The target was bacterial peptide deformylase, which removes the formyl group from newly made proteins. Its binding site combined loops, strands and helices, and the binder was a nanobody.

Target sequence: MPILPIRTIGDPVLSHRAREVETIDARLDQLIEDMIVTMHEAPGVGLAAPQVGVDLRLFVWDIGDGPDVAINPEIVERTGTWRYEEGCLSVPGYFWPIERPRTVLLRYVTRDGEVAELEGSDLLGRVFQHETDHLDGVLLIERLDEEERREAKQRIARERWLGN

Starting nanobody: EVQLVESGGGLVQPGGSLTLSCAASGSLSIFFKVAWYRQAPGKKRELVAEIFIAGITKYMDSVKGRFTISRDNAKNSVYLQMNSLRAEDTAVYYCAAAGGLGGGREYEHWGQGTLVTVSS

This is the structural model for those sequences.
Amino acid sequence: MPILPIRTIGDPVLSHRAREVETIDARLDQLIEDMIVTMHEAPGVGLAAPQVGVDLRLFVWDIGDGPDVAINPEIVERTGTWRYEEGCLSVPGYFWPIERPRTVLLRYVTRDGEVAELEGSDLLGRVFQHETDHLDGVLLIERLDEEERREAKQRIARERWLGN
Amino acid sequence: EVQLVESGGGLVQPGGSLTLSCAASGSLSIFFKVAWYRQAPGKKRELVAEIFIAGITKYMDSVKGRFTISRDNAKNSVYLQMNSLRAEDTAVYYCAAAGGLGGGREYEHWGQGTLVTVSS
Repeated sequence: MPILPIRTIGDPVLSHRAREVETIDARLDQLIEDMIVTMHEAPGVGLAAPQVGVDLRLFVWDIGDGPDVAINPEIVERTGTWRYEEGCLSVPGYFWPIERPRTVLLRYVTRDGEVAELEGSDLLGRVFQHETDHLDGVLLIERLDEEERREAKQRIARERWLGN
Repeated sequence: EVQLVESGGGLVQPGGSLTLSCAASGSLSIFFKVAWYRQAPGKKRELVAEIFIAGITKYMDSVKGRFTISRDNAKNSVYLQMNSLRAEDTAVYYCAAAGGLGGGREYEHWGQGTLVTVSS
């Protein structure tokens, strides 16, 4: 029951800016728990609410320190660069090296309703940026250079036609 | 380019124990998951155990309760503790790793292997 279906490229929920969370209540708590289970079973280190069909600004993550959640997150500082390969549960079977800031400062609301800031470097910083993009309706393919992005979209379209 | 180097293989008696190590040439934290595979003579390579960066582990049925995979980020190493060894565990053991953000990725970094022989 707690494994939520993952939405994939082409689903409109993945291409729109998600709505702010206004209330932290038992329904949101249940969604958070279901997302954590879904992330772990995938398995993944991050999962955004739009990826499970929910148009809300939150994501969960776990890079080995236990699961956590960011509600209404915003990246407020960015430093450095790091080229690191990314894939996504919503674009299954594809990976690209993507250059992003190595370190970010994430401002967000905790599950208890408190404002927090957390600096993420390396994998954690990558997760914060990848998952925040989902909340803005941005899939990783939109982070590719123009020619690479065109080729990626053509490859995905072709392979979904042939590989279903 | 990240290289994986296995060590700790050797000859061991049935019922014995052995610890395999896999050292990465770079930071282990770039690998979303690391696994041990094995290949016995005349058999297909098979997944023995894997550990994800979040700490989740998975094991093949025949080794559950006998083998334990673990990782030590400070030493950039992954270990396979093998207990209660049986003749059927004789194989070349390979360390494999997959980097990048995202689930479902195939293993693309492989070590050269270390031989484990379980014989009296």

Every structure and effect on binding described here came from computation rather than experiment. Numbering is sequential along each chain, and residues belong to the binder unless labelled as the target's. Initially, CDR1 met target Pro43, Val45 and Tyr84, CDR2 met target His40, Pro43, Asp62 and Leu123, and CDR3 followed target Tyr84 to Gly87, also reaching target Phe95 and His130.

The Ile30Val/Ile53His variant was predicted to bind more weakly than the starting design. Ile30 had made a backbone hydrogen bond to target Tyr84, and Ile53 had rested against target Leu123. A polar imidazole may suit that leucine poorly, but the variant could not be placed reliably, and neither mutation was kept.

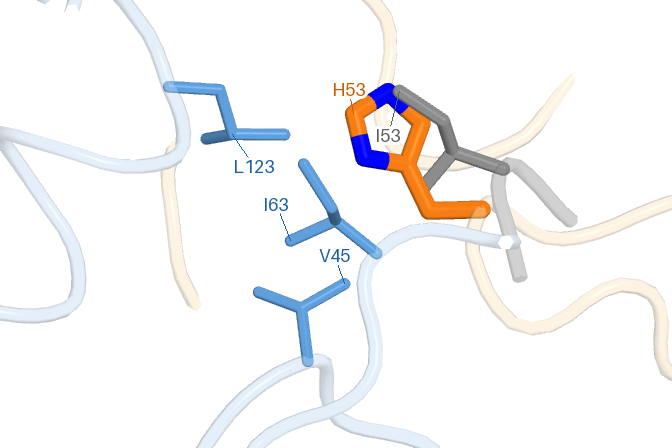
Ile53His near target Val45, Ile63 and Leu123, with the old side chain gray, the new one orange and target residues blue. Each close-up shows one of several predicted models, with close polar atoms joined by dashes; the description keeps to bonds found in a majority of the models.

With Ile56Asn/Arg105Asn in place, the binder was predicted to roughly match the running best, which remained the starting design. Ile56 had touched target His40, while Arg105 had lain against target Phe95 and formed a salt bridge with target Glu85. No dependable structure emerged to explain why replacing both cost so little.

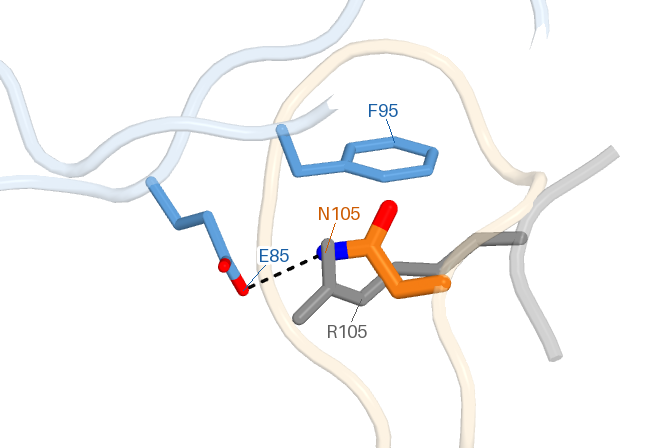
Arg105Asn beside target Glu85 and Phe95.

The Gly100Gln variant's computed grip was looser than before. Gly100 had hydrogen-bonded through its backbone to target Tyr84. Glutamine might crowd that strand or restrict the bend of CDR3, although the new binding geometry was uncertain.

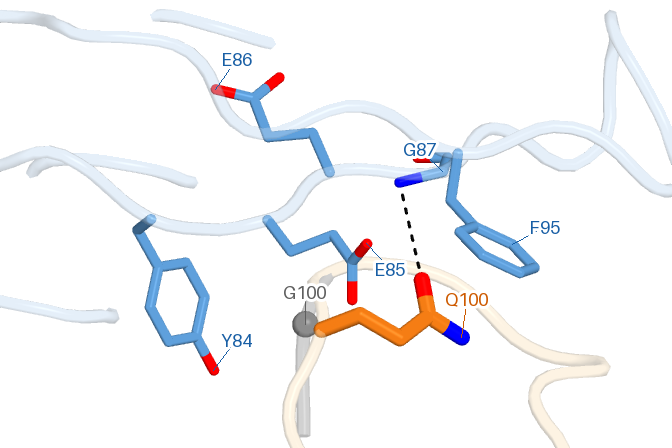
Gly100Gln beside target Tyr84 to Gly87 and Phe95.

All told, Ile30Thr/Phe52Met bound more weakly in the prediction and had no reliable orientation. Threonine could in principle retain the backbone bond from Ile30 to target Tyr84, whereas methionine removed the ring that had contacted target Pro43. Aromatic rings often pair well with proline, but either mutation could have been responsible.

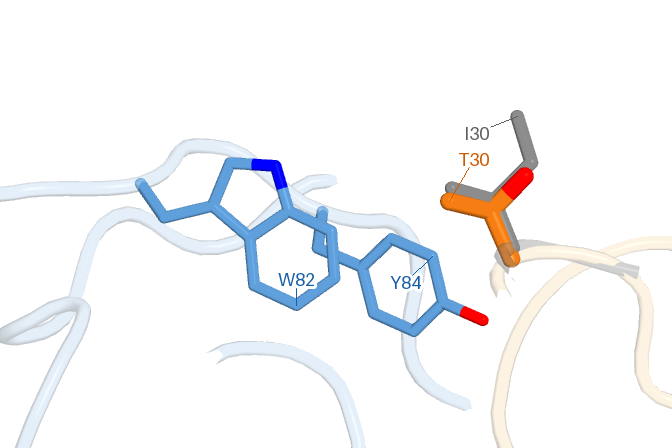
Ile30Thr, overlaid on the earlier design's pose, near target Trp82 and Tyr84.

With Gly99Ala/Gly102His in place, the binder was predicted to outbind the running best, and both mutations were carried forward. Gly99 had lacked a steady contact, whereas the Ala99 methyl group met target Tyr84. Gly102 had only grazed the surface, but His102 lay against target Gly87, Cys88, Leu89 and Phe95 and hydrogen-bonded to that cysteine's backbone. Leu101 exchanged a backbone bond to target Glu85 for one to target Val45, and Gly103 gained one to target Pro43. Together, these gains apparently outweighed lost CDR2 contacts with target Asp62 and Leu123.

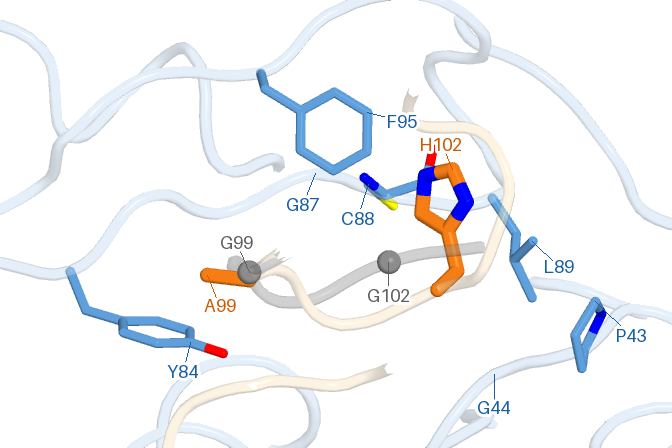
Gly99Ala/Gly102His among target Tyr84, Gly87, Cys88, Leu89 and Phe95.

The His102Leu variant's modelled grip was looser than that of the new running best. Leucine still covered target Gly87 to Leu89 but lost target Phe95 and could not hydrogen-bond to target Cys88. Nearby backbone bonds shifted from target Pro43 and Val45 to target Glu85 and Gly87. Hydrophobic bulk alone thus seemed a poor replacement for histidine.

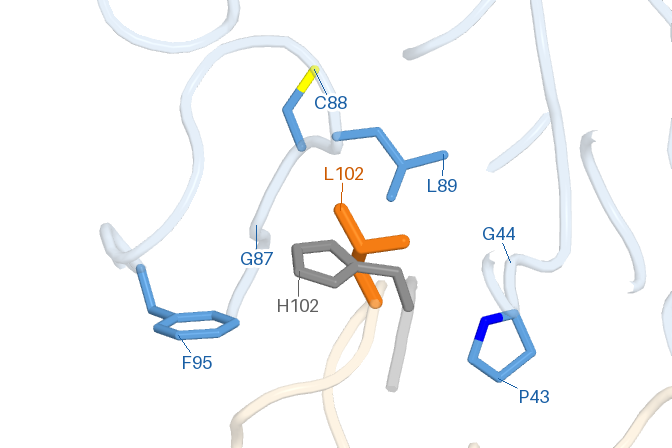
His102Leu among target Gly44, Gly87, Cys88, Leu89 and Phe95.

Overall, Ile53Asn/Glu108Leu was predicted to bind more weakly. Ile53, by now only marginally in contact, gave way to an asparagine bonded to the backbone of target Ile63. Leu108 removed a negative charge close to target Glu85. Both changes looked favorable, so the contacts did not explain the decline.

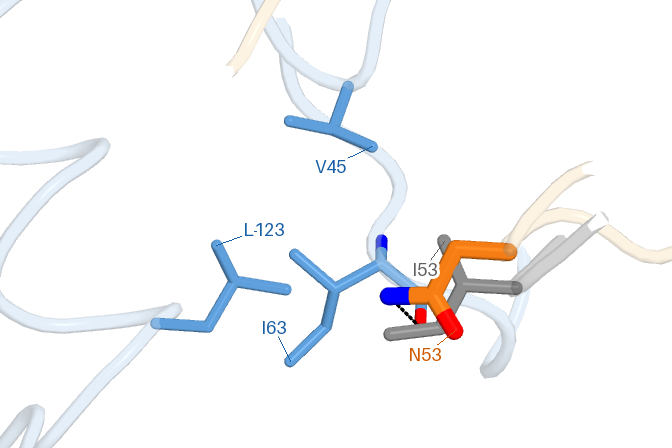
Ile53Asn near target Val45, Ile63 and Leu123.

With Gly100Ile/Gly103Met in place, predicted binding fell far below the running best. The glycines had made backbone bonds to target Tyr84 and Pro43, respectively. Bulky side chains plausibly obstructed such close approaches, though no trustworthy placement was obtained.

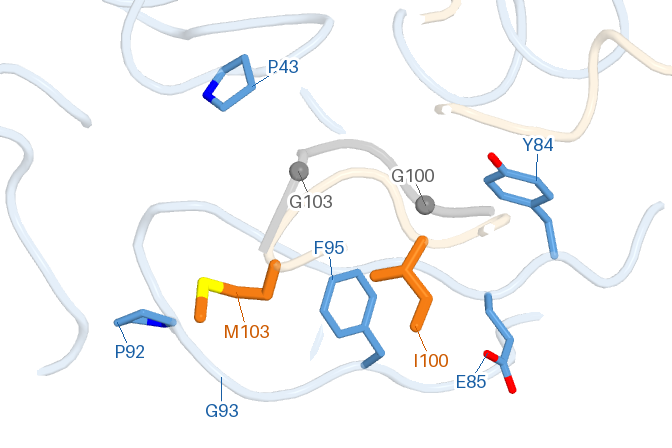
Gly100Ile/Gly103Met, overlaid on the earlier design's pose, near target Pro43, Tyr84, Glu85 and Phe95.

The Ile53Leu/Gly103Val variant's expected grip was looser than before, and its position on the target was unresolved. Leucine conservatively replaced a lightly engaged residue. Suspicion therefore fell on the branched valine, which may have disfavored the conformation that let Gly103 bond to target Pro43.

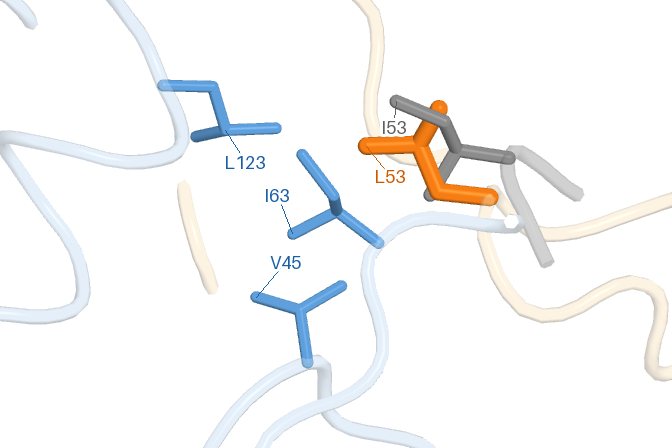
Ile53Leu near target Val45, Ile63 and Leu123.

All told, Phe32Leu/Arg105His was predicted to bind far more strongly, and it became the running best. Phe32 had covered target Pro43 to Val45, whereas Leu32 merely brushed the valine. His105 replaced the salt bridge to target Glu85 with a hydrogen bond, retained target Phe95, and added contact with target Glu86 and a bond to the backbone of target Gly87. The compact ring may have fitted this strand better than arginine, although neither mutation was tested alone.

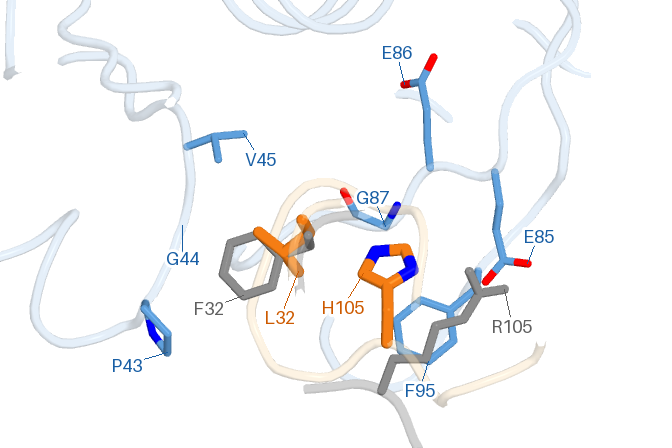
Phe32Leu/Arg105His with target Pro43 to Val45, Glu85 to Gly87 and Phe95.

With Ala54Asn in place, the binder was predicted to outbind the running best by a wide margin, and the mutation was retained. Alanine had scarcely reached the target. Asparagine hydrogen-bonded to the backbones of target Gly44 and Asp62 and nestled against target Asp62 and Ile63. By bridging two target loops, its amide probably steadied the neighboring interface, where Leu32 now engaged target Val45 and Ile53 regained target Leu123.

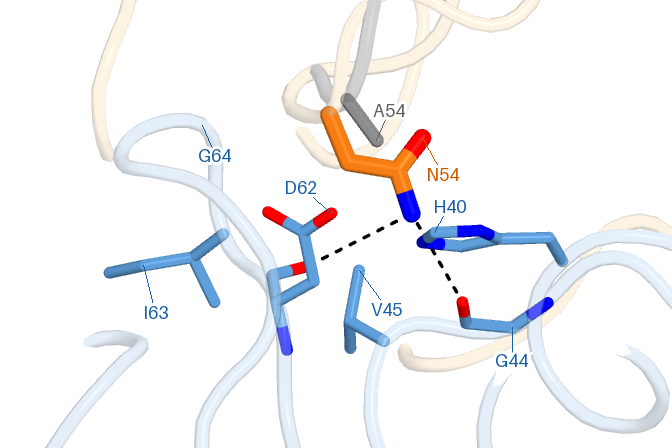
Ala54Asn among target Gly44, Asp62, Ile63 and Gly64.

The Phe52Trp/Ile56Val variant's computed grip was much looser than before. Trp52 kept target Pro43 and extended to target Gly44, but the shorter Val56 lost target His40, and Leu101 no longer packed against target Val45. The larger indole may have displaced its neighbors.

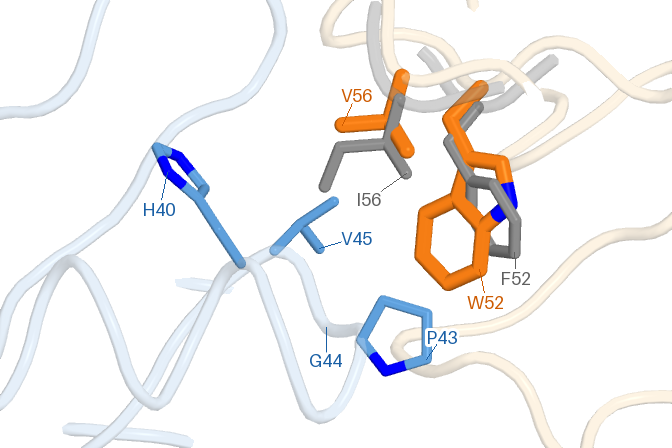
Phe52Trp/Ile56Val near target His40 and Pro43 to Val45.

The Ile56Thr/Leu101Ile variant bound far more weakly in the prediction. Thr56 only skimmed target His40, and Ile101 kept target Val45 and His130 but lost target Glu86. Hydrogen bonds from Asn54 to target Asp62 and from His105 to target Glu85 also disappeared, suggesting that the disturbance spread beyond the mutated residues.

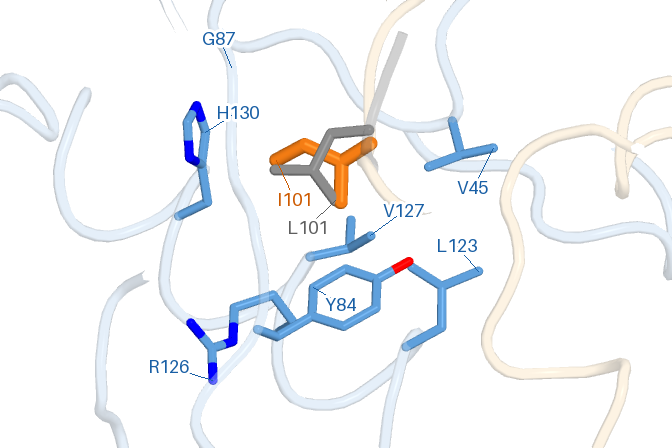
Leu101Ile among target Val45, Arg126, Val127 and His130.

With Asn54Gly/His102Gly in place, the binder was expected to greatly underperform the running best. The mutations removed side chains that had bonded to the backbones of target Gly44, Asp62 and Cys88. No credible complex emerged, consistent with both residues serving as anchors.

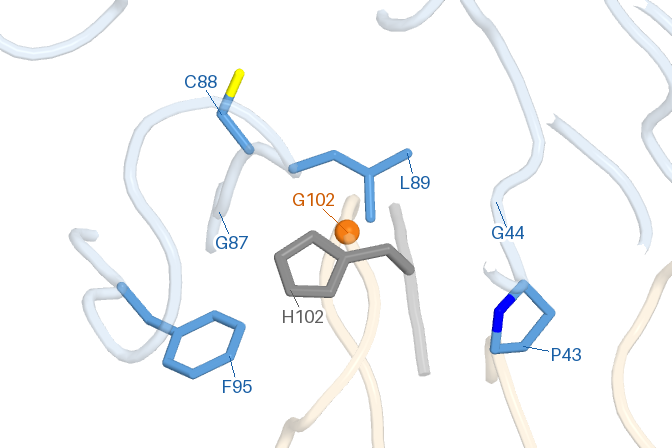
His102Gly among target Gly87, Cys88, Leu89 and Phe95.

The Leu101Val variant's predicted grip was far looser than before. Valine retained the backbone bond to target Val45 and contact with target His130, but lost packing against target Val45 and Glu86. A new backbone bond between Gly100 and target Glu85 did not compensate, implying that leucine's longer reach mattered.

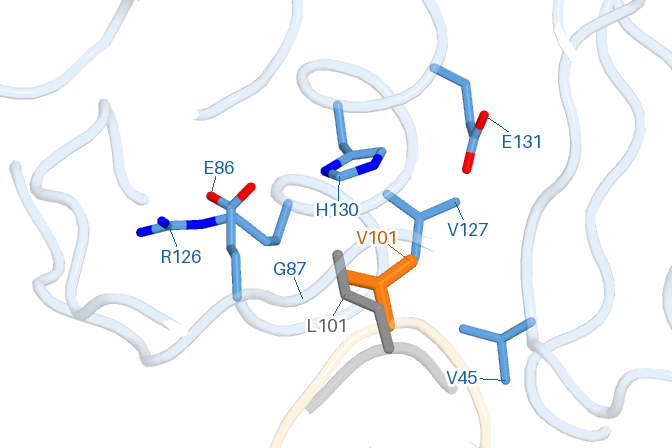
Leu101Val among target Val45, Glu86, Val127 and His130.

Taken together, Phe52Tyr/Asn54Glu greatly weakened predicted binding and left the orientation uncertain. Tyrosine added a hydroxyl to the ring that had met target Pro43. Glutamate could not donate asparagine's hydrogen bonds and might have been repelled by target Asp62, but the two effects were not separated.

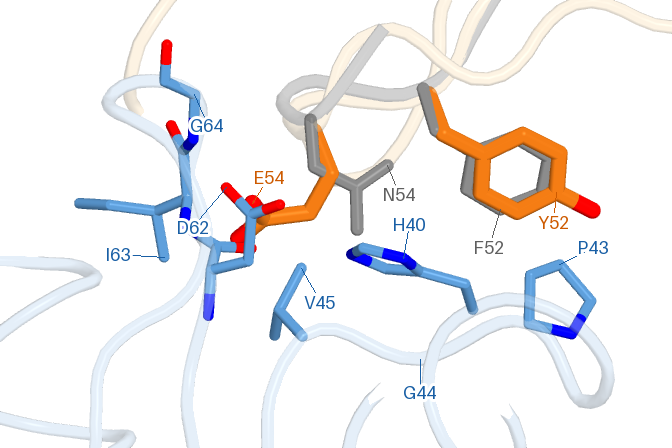
Phe52Tyr/Asn54Glu, overlaid on the earlier design's pose, near target Pro43, Gly44, Asp62 and Ile63.

With Phe52Leu/Ile56Val in place, modelled binding fell far short of the running best. The smaller residues still touched target Pro43 and His40, respectively, and Leu101 gained target Arg126. However, His102 lost its bond to target Cys88 and contact with target Phe95, while His105 lost target Glu86. Trimming CDR2 may have altered how CDR3 was seated.

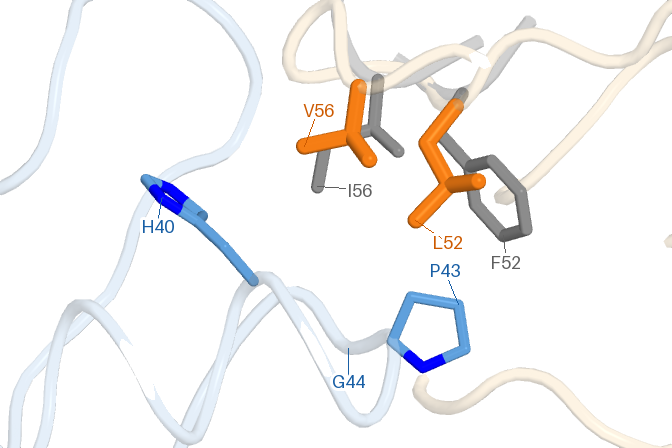
Phe52Leu/Ile56Val near target His40, Pro43 and Gly44.

The best design overall carried Phe32Leu/Ala54Asn/Gly99Ala/Gly102His/Arg105His. It was predicted to bind far more strongly than the starting nanobody, in a confidently modelled complex.

Final sequence: EVQLVESGGGLVQPGGSLTLSCAASGSLSIFLKVAWYRQAPGKKRELVAEIFINGITKYMDSVKGRFTISRDNAKNSVYLQMNSLRAEDTAVYYCAAAAGLHGGHEYEHWGQGTLVTVSS

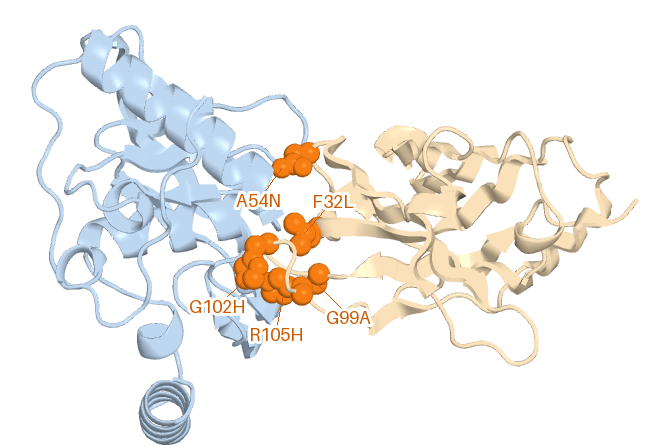
The final complex, with the target pale blue, the binder pale orange and the mutated side chains as orange spheres.

The predictions favored compact polar side chains that both packed against the target and hydrogen-bonded to its backbone: Asn54 at target Gly44 and Asp62, His102 at target Cys88, and His105 at target Gly87. Single mutations supported the first two, whereas His105, like Leu32 and Ala99, was assessed only in a pair. The preferred hydrophobic contacts were Leu101 between target Val45 and His130, Phe52 on target Pro43 and, less certainly, Ile53 on target Leu123 and Ile56 on target His40. The predictions argued against shortening Leu101 or removing the hydrogen-bond donors at positions 54 and 102. They also disfavored bulky replacements for Gly100 and, on the evidence of paired mutations, enlarging Gly103 or reshaping Phe52.